Side-chain replacements in a nanobody against ribosomal silencing factor RsfS

Target, RsfS from Bacteroidia: MDELLGTIVSAIEDKKGKNILSLDLRGFDGAVADAFVVCSAESTTQVAAIADGIEEKVFETLGQRPRRTEGMQNAIWVVVDYVDIMVHVFQTQAREFYRLEELWADAPSVRYGEWE

Starting nanobody, numbered sequentially along the chain: EVQLLESGGGLVQAGDSLRLSCAASGRTSSIATVGWFRQAPGKEREFVAAILLLIRLTYYADSVKGRFTISRDNAKNTVYLQMNSLKPEDTAIYYCAAPNRLLPVTEQTEEKFDYWGQGTQVTVSS

All structures and effects on binding were computed predictions, not measurements.

1. The first trial replaced S with F at position 29, in the binder's CDR1, where serine had no steady contact with the target. Binding-wise, the variant was predicted to be improved, and it became the running best. F29 brushed target N74, I76 and Y98. The larger ring may have reached surface that serine could not, although the contacts were light.

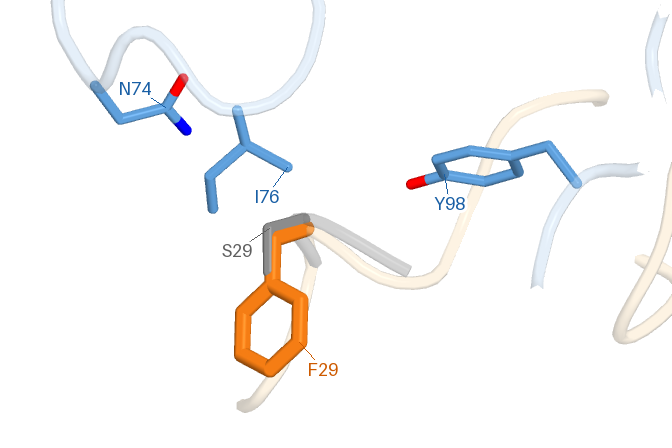
S to F at position 29 near target N74, I76 and Y98, with the old binder laid onto the new pose, the old side chain gray, the new one orange and target residues blue. In every panel, a dashed line is a polar contact in that particular model; a bond that most other predictions lack is treated as absent in the text.

2. R was replaced with L at position 56, in CDR2. The arginine had formed a salt bridge with target E70 and rested against target R68, despite their like charges. The variant's predicted affinity was lower than that of the running best, so R56 stayed. L56 only grazed R68, while binder S30 gained a backbone hydrogen bond to target Y98. Losing the salt bridge and packing probably outweighed any relief from charge repulsion.

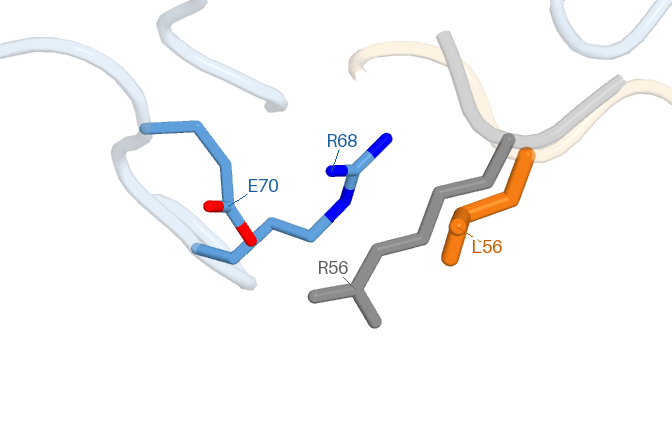
R to L at position 56, with target R68 and E70.

3. E was replaced with Q at position 110, a CDR3 site without lasting target contact. The replacement probably made no difference to modelled binding and was not kept. Q110 made no steady contact either, suggesting that the charge here mattered little to the interface.

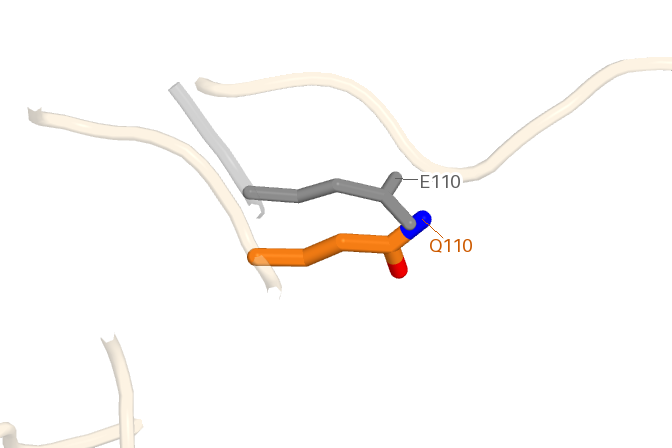
E to Q at position 110, with no target residue close enough to be drawn.

4. R was replaced with Y at position 101, in CDR3, where arginine had no consistent partner on the target. The prediction was strongly unfavorable, and R101 was retained. The variant could not be placed reliably on the target, and the arginine's contacts did not explain so large a loss.

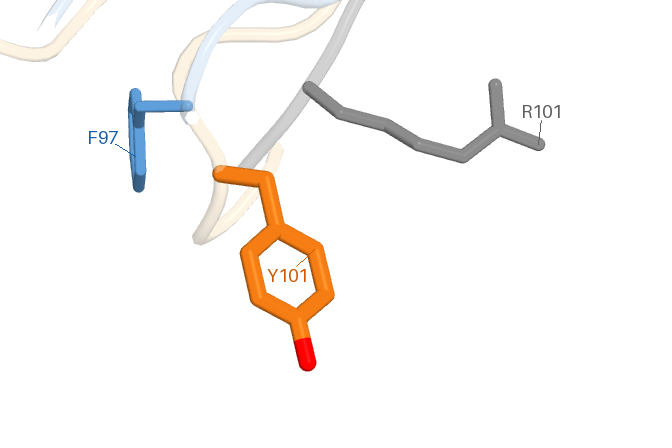
R to Y at position 101 near target F97, with the variant laid onto the earlier design's pose.

5. N was replaced with D at position 100, in CDR3, where asparagine had lightly touched target F97. After this replacement, the binder was expected to lose affinity relative to the running best, so N100 stayed. D100 had no steady target contact. Since the two side chains are similar in shape, the added charge or the loss of a hydrogen bond donor may have been responsible.

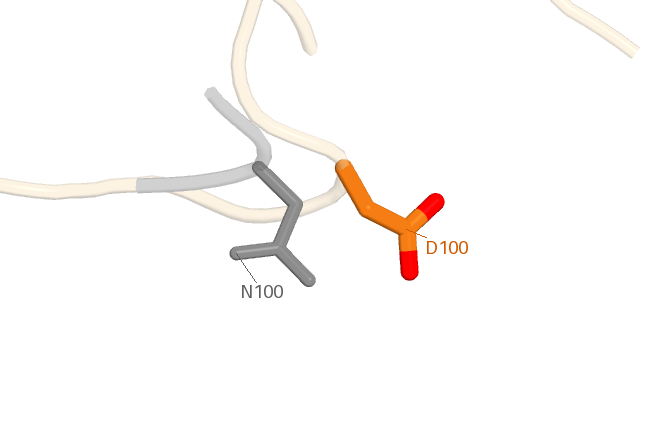
N to D at position 100, with the old binder laid onto the new pose and no target residue near enough to be drawn.

6. This trial combined R to Y at position 56 with L to V at position 102, in CDR3. R56 had contacted target R68 and E70, and L102 had lain against target Y98 and L100. According to the model, the pair likely diminished binding, and neither was kept. Y56 leaned on R68 but lacked the salt bridge. V102 contacted target Y98 and L103 and formed a backbone-to-backbone hydrogen bond with Y98, but lost L100. Either replacement could have caused the decline.

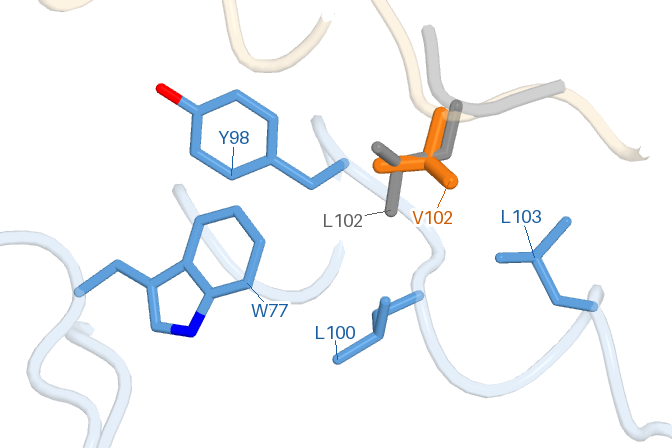
L to V at position 102, with target W77, Y98, L100 and L103.

7. S to I at position 30, in CDR1, was paired with P to L at position 99, in CDR3. S30 had grazed target Y98, while P99 had no steady contact. In binding terms, the variant was computed to be improved, and both replacements entered the running best. I30 still only grazed Y98, and L99 found no steady partner. Elsewhere, binder L54, I55 and N100 gained packing against target E70, L100 and F97, respectively, while binder L102 lost its packing against Y98. The benefit may have come from a shift in the loops, but could not be assigned to either replacement alone.

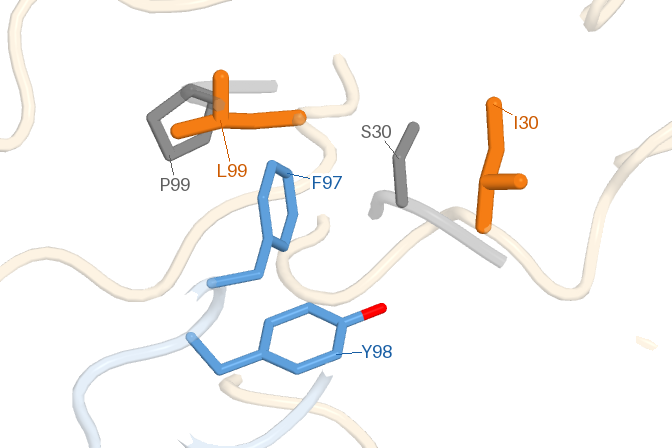
S to I at position 30 and P to L at position 99, with target F97 and Y98.

8. L was replaced with K at position 57, in CDR2, where leucine had rested on target V32 and W104. The variant's predicted affinity seemed about the same as that of the running best, which kept L57. K57 held on to V32, lost W104 and hydrogen-bonded to the backbone of target G30. A close approach between the like charges of binder R101 and target R99 also disappeared. These polar changes may have offset the lost packing.

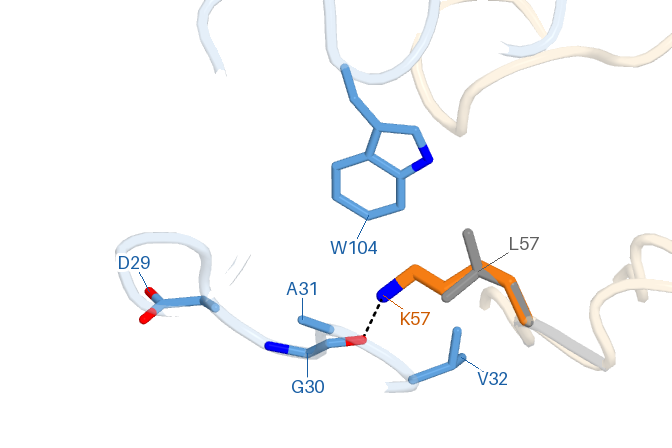
L to K at position 57, with target G30, V32 and W104 among the residues drawn.

9. P was replaced with N at position 104, in CDR3, where proline had sat against target L103. The replacement probably improved binding, as modelled, and was carried forward. N104 preserved that contact. Binder I55 regained packing against target M86 and H88 while leaving V32, and binder R101 gained a hydrogen bond to the backbone of target F97 as binder N100 lost its packing there. Removing proline's backbone constraint may have let the loops settle more favorably.

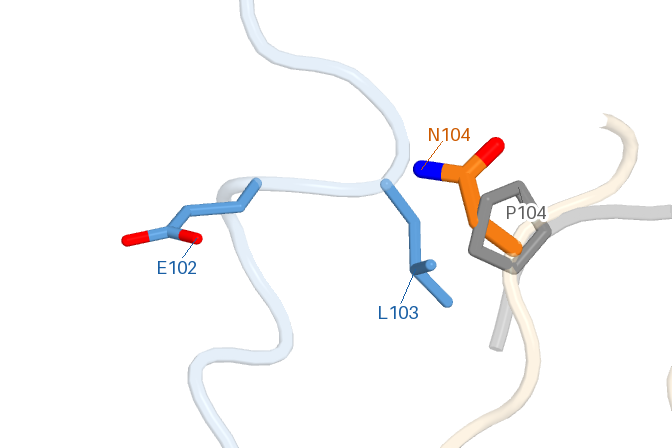
P to N at position 104, with target E102 and L103.

10. R to K at position 56 was combined with N to L at position 104. R56 had engaged target R68 and E70, and N104 had touched target L103. For binding to the target, the pair was predicted to be highly unfavorable, and it was dropped. No dependable bound arrangement emerged. Lysine kept the positive charge without arginine's branched hydrogen-bonding group, and leucine removed a polar amide, but their effects could not be separated.

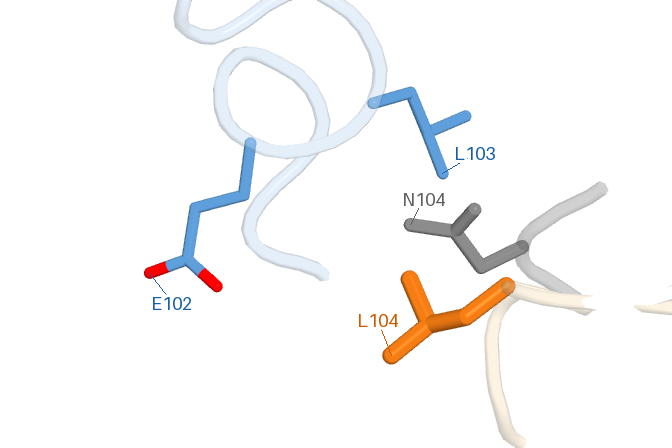
N to L at position 104 near target E102 and L103, with the variant laid onto the earlier design's pose.

11. L to D at position 54, in CDR2, accompanied N to L at position 100. L54 had made a backbone hydrogen bond to target R68 and nestled against target E70, W77 and V79, while N100 had skimmed target F97 and Y98. After these replacements, a large loss in affinity was expected, and the running best stood. The binder's placement became uncertain. Aspartate plausibly suited neither the hydrophobic surface nor the acidic E70, though position 100 may also have contributed.

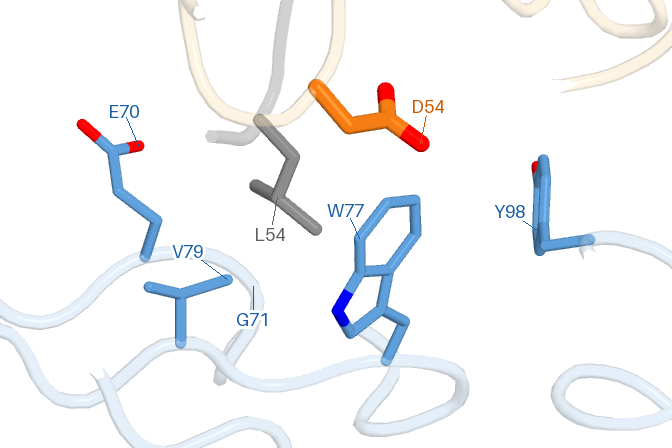
L to D at position 54, with target E70, G71, W77, V79 and Y98.

12. I was replaced with T at position 55, in CDR2, where isoleucine had fitted against target W77, M86 and H88. The model indicated that this likely diminished binding greatly, so I55 stayed. The complex was too uncertain for new contacts to be assigned. Threonine is branched like isoleucine but smaller and polar, so it probably filled this largely hydrophobic site poorly.

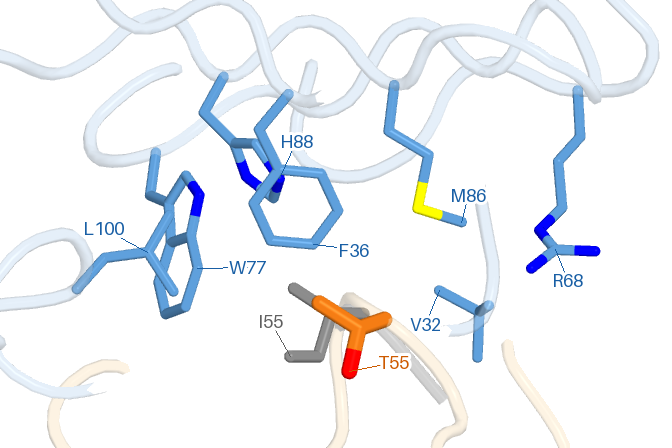
I to T at position 55, with surrounding target residues including W77, M86 and H88.

13. I was replaced with V at position 55, again altering the side chain that met target W77, M86 and H88. Binding-wise, the variant was predicted to be severely impaired, and it was set aside. V55 retained only W77. Binder R101 also lost its hydrogen bond to target F97, and binder N104 its packing against target L103. Valine is nonpolar and just one carbon smaller, so the site appeared to need isoleucine's reach as well as its hydrophobicity.

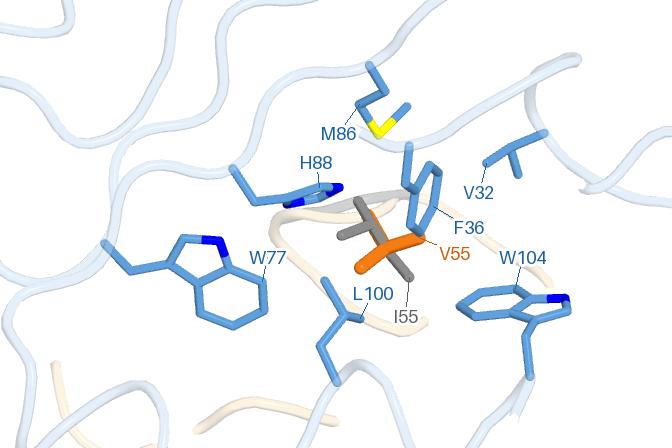
I to V at position 55, with target residues including V32, W77, M86 and H88.

14. L to I at position 57 was paired with L to N at position 102. L57 had contacted target V32 and W104, and L102 had lain among target W77, Y98, L100 and L103. The variant's computed affinity appeared far lower than that of the running best, and both leucines stayed. I57 kept the same partners. N102 touched W77 and hydrogen-bonded to the backbone of Y98, but lost the other packing. Binder I55 also lost target H88, and binder R101 lost its hold on target F97. A polar amide in a hydrophobic patch was the likelier cause, although this trial did not isolate it.

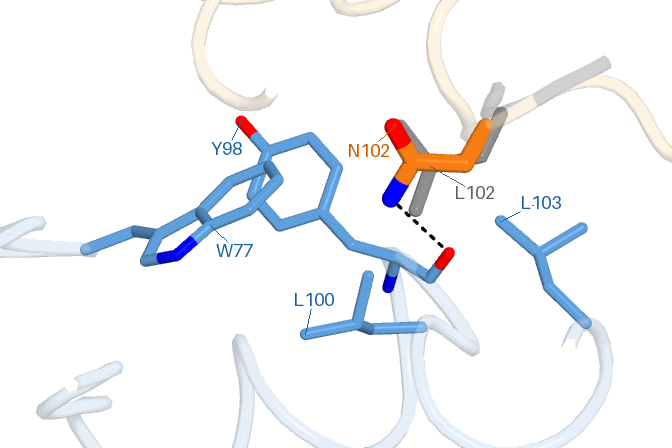
L to N at position 102, with target W77, Y98, L100 and L103.

15. R was replaced with V at position 101, where arginine now lay against target F97 and hydrogen-bonded to its backbone. The replacement probably impaired modelled binding by a wide margin and was not adopted. V101 kept the packing but lost the hydrogen bond. That bond was unlikely to be the whole explanation, because tyrosine had fared badly in trial 4, before it formed. Arginine's length or charge may also have supported the loop.

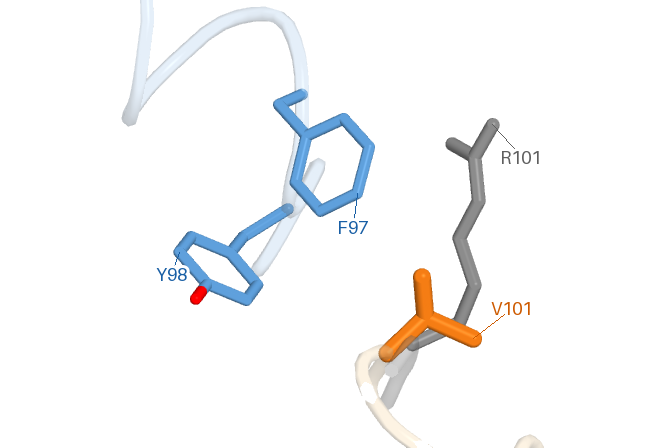
R to V at position 101, with target F97 and Y98.

16. L was replaced with I at position 102, where leucine had contacted target W77, Y98, L100 and L103. The predicted effect was unfavorable, and L102 remained. I102 kept only W77 and L100, and binder N104 lost its packing against target L103. Because the two side chains are isomers, the loss pointed to shape: branching nearer the backbone seemed to fit this patch less well.

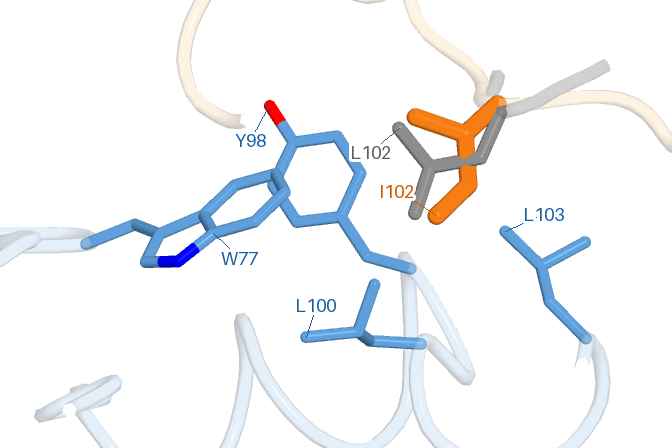
L to I at position 102, with target W77, Y98, L100 and L103.

The best design overall came from trial 9 and was predicted to bind far better than the start, with a confidently modelled interface. It carried S to F at position 29, S to I at position 30, P to L at position 99 and P to N at position 104.

Final nanobody: EVQLLESGGGLVQAGDSLRLSCAASGRTFIIATVGWFRQAPGKEREFVAAILLLIRLTYYADSVKGRFTISRDNAKNTVYLQMNSLKPEDTAIYYCAALNRLLNVTEQTEEKFDYWGQGTQVTVSS

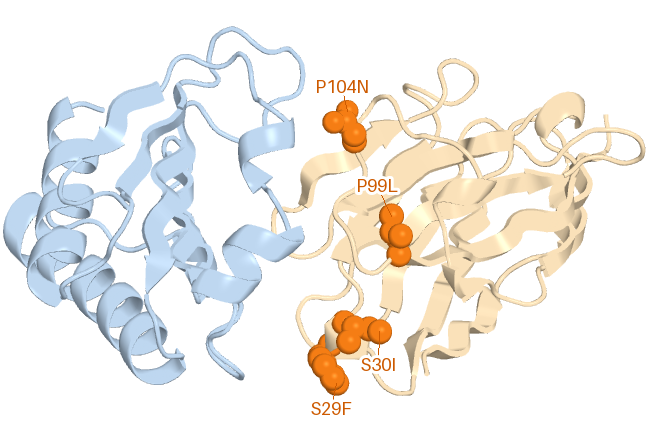
The whole final complex, with the target pale blue, the binder pale orange and the side chains that differ from the start as orange spheres.

The predictions favored a binder with closely fitted aliphatic side chains around target W77: L54 reaching toward target V79, I55 toward target M86 and H88, and L102 toward target Y98, L100 and L103. Binder A32 added packing against Y98. Around this core they favored arginines, with binder R56 and framework R72 pairing with target E70, and binder R101 engaging target F97. At the edges, they preferred F to S at binder position 29 and N to P at 104, favored I30 and L99 as a pair, and tolerated K at 57 and Q at 110. They argued against shortening I55, changing the branching of L102, placing D at 100, or exchanging R56 or R101 for hydrophobic residues. Polar side chains at binder positions 54 and 102 also appeared best avoided, although that evidence came only from paired replacements.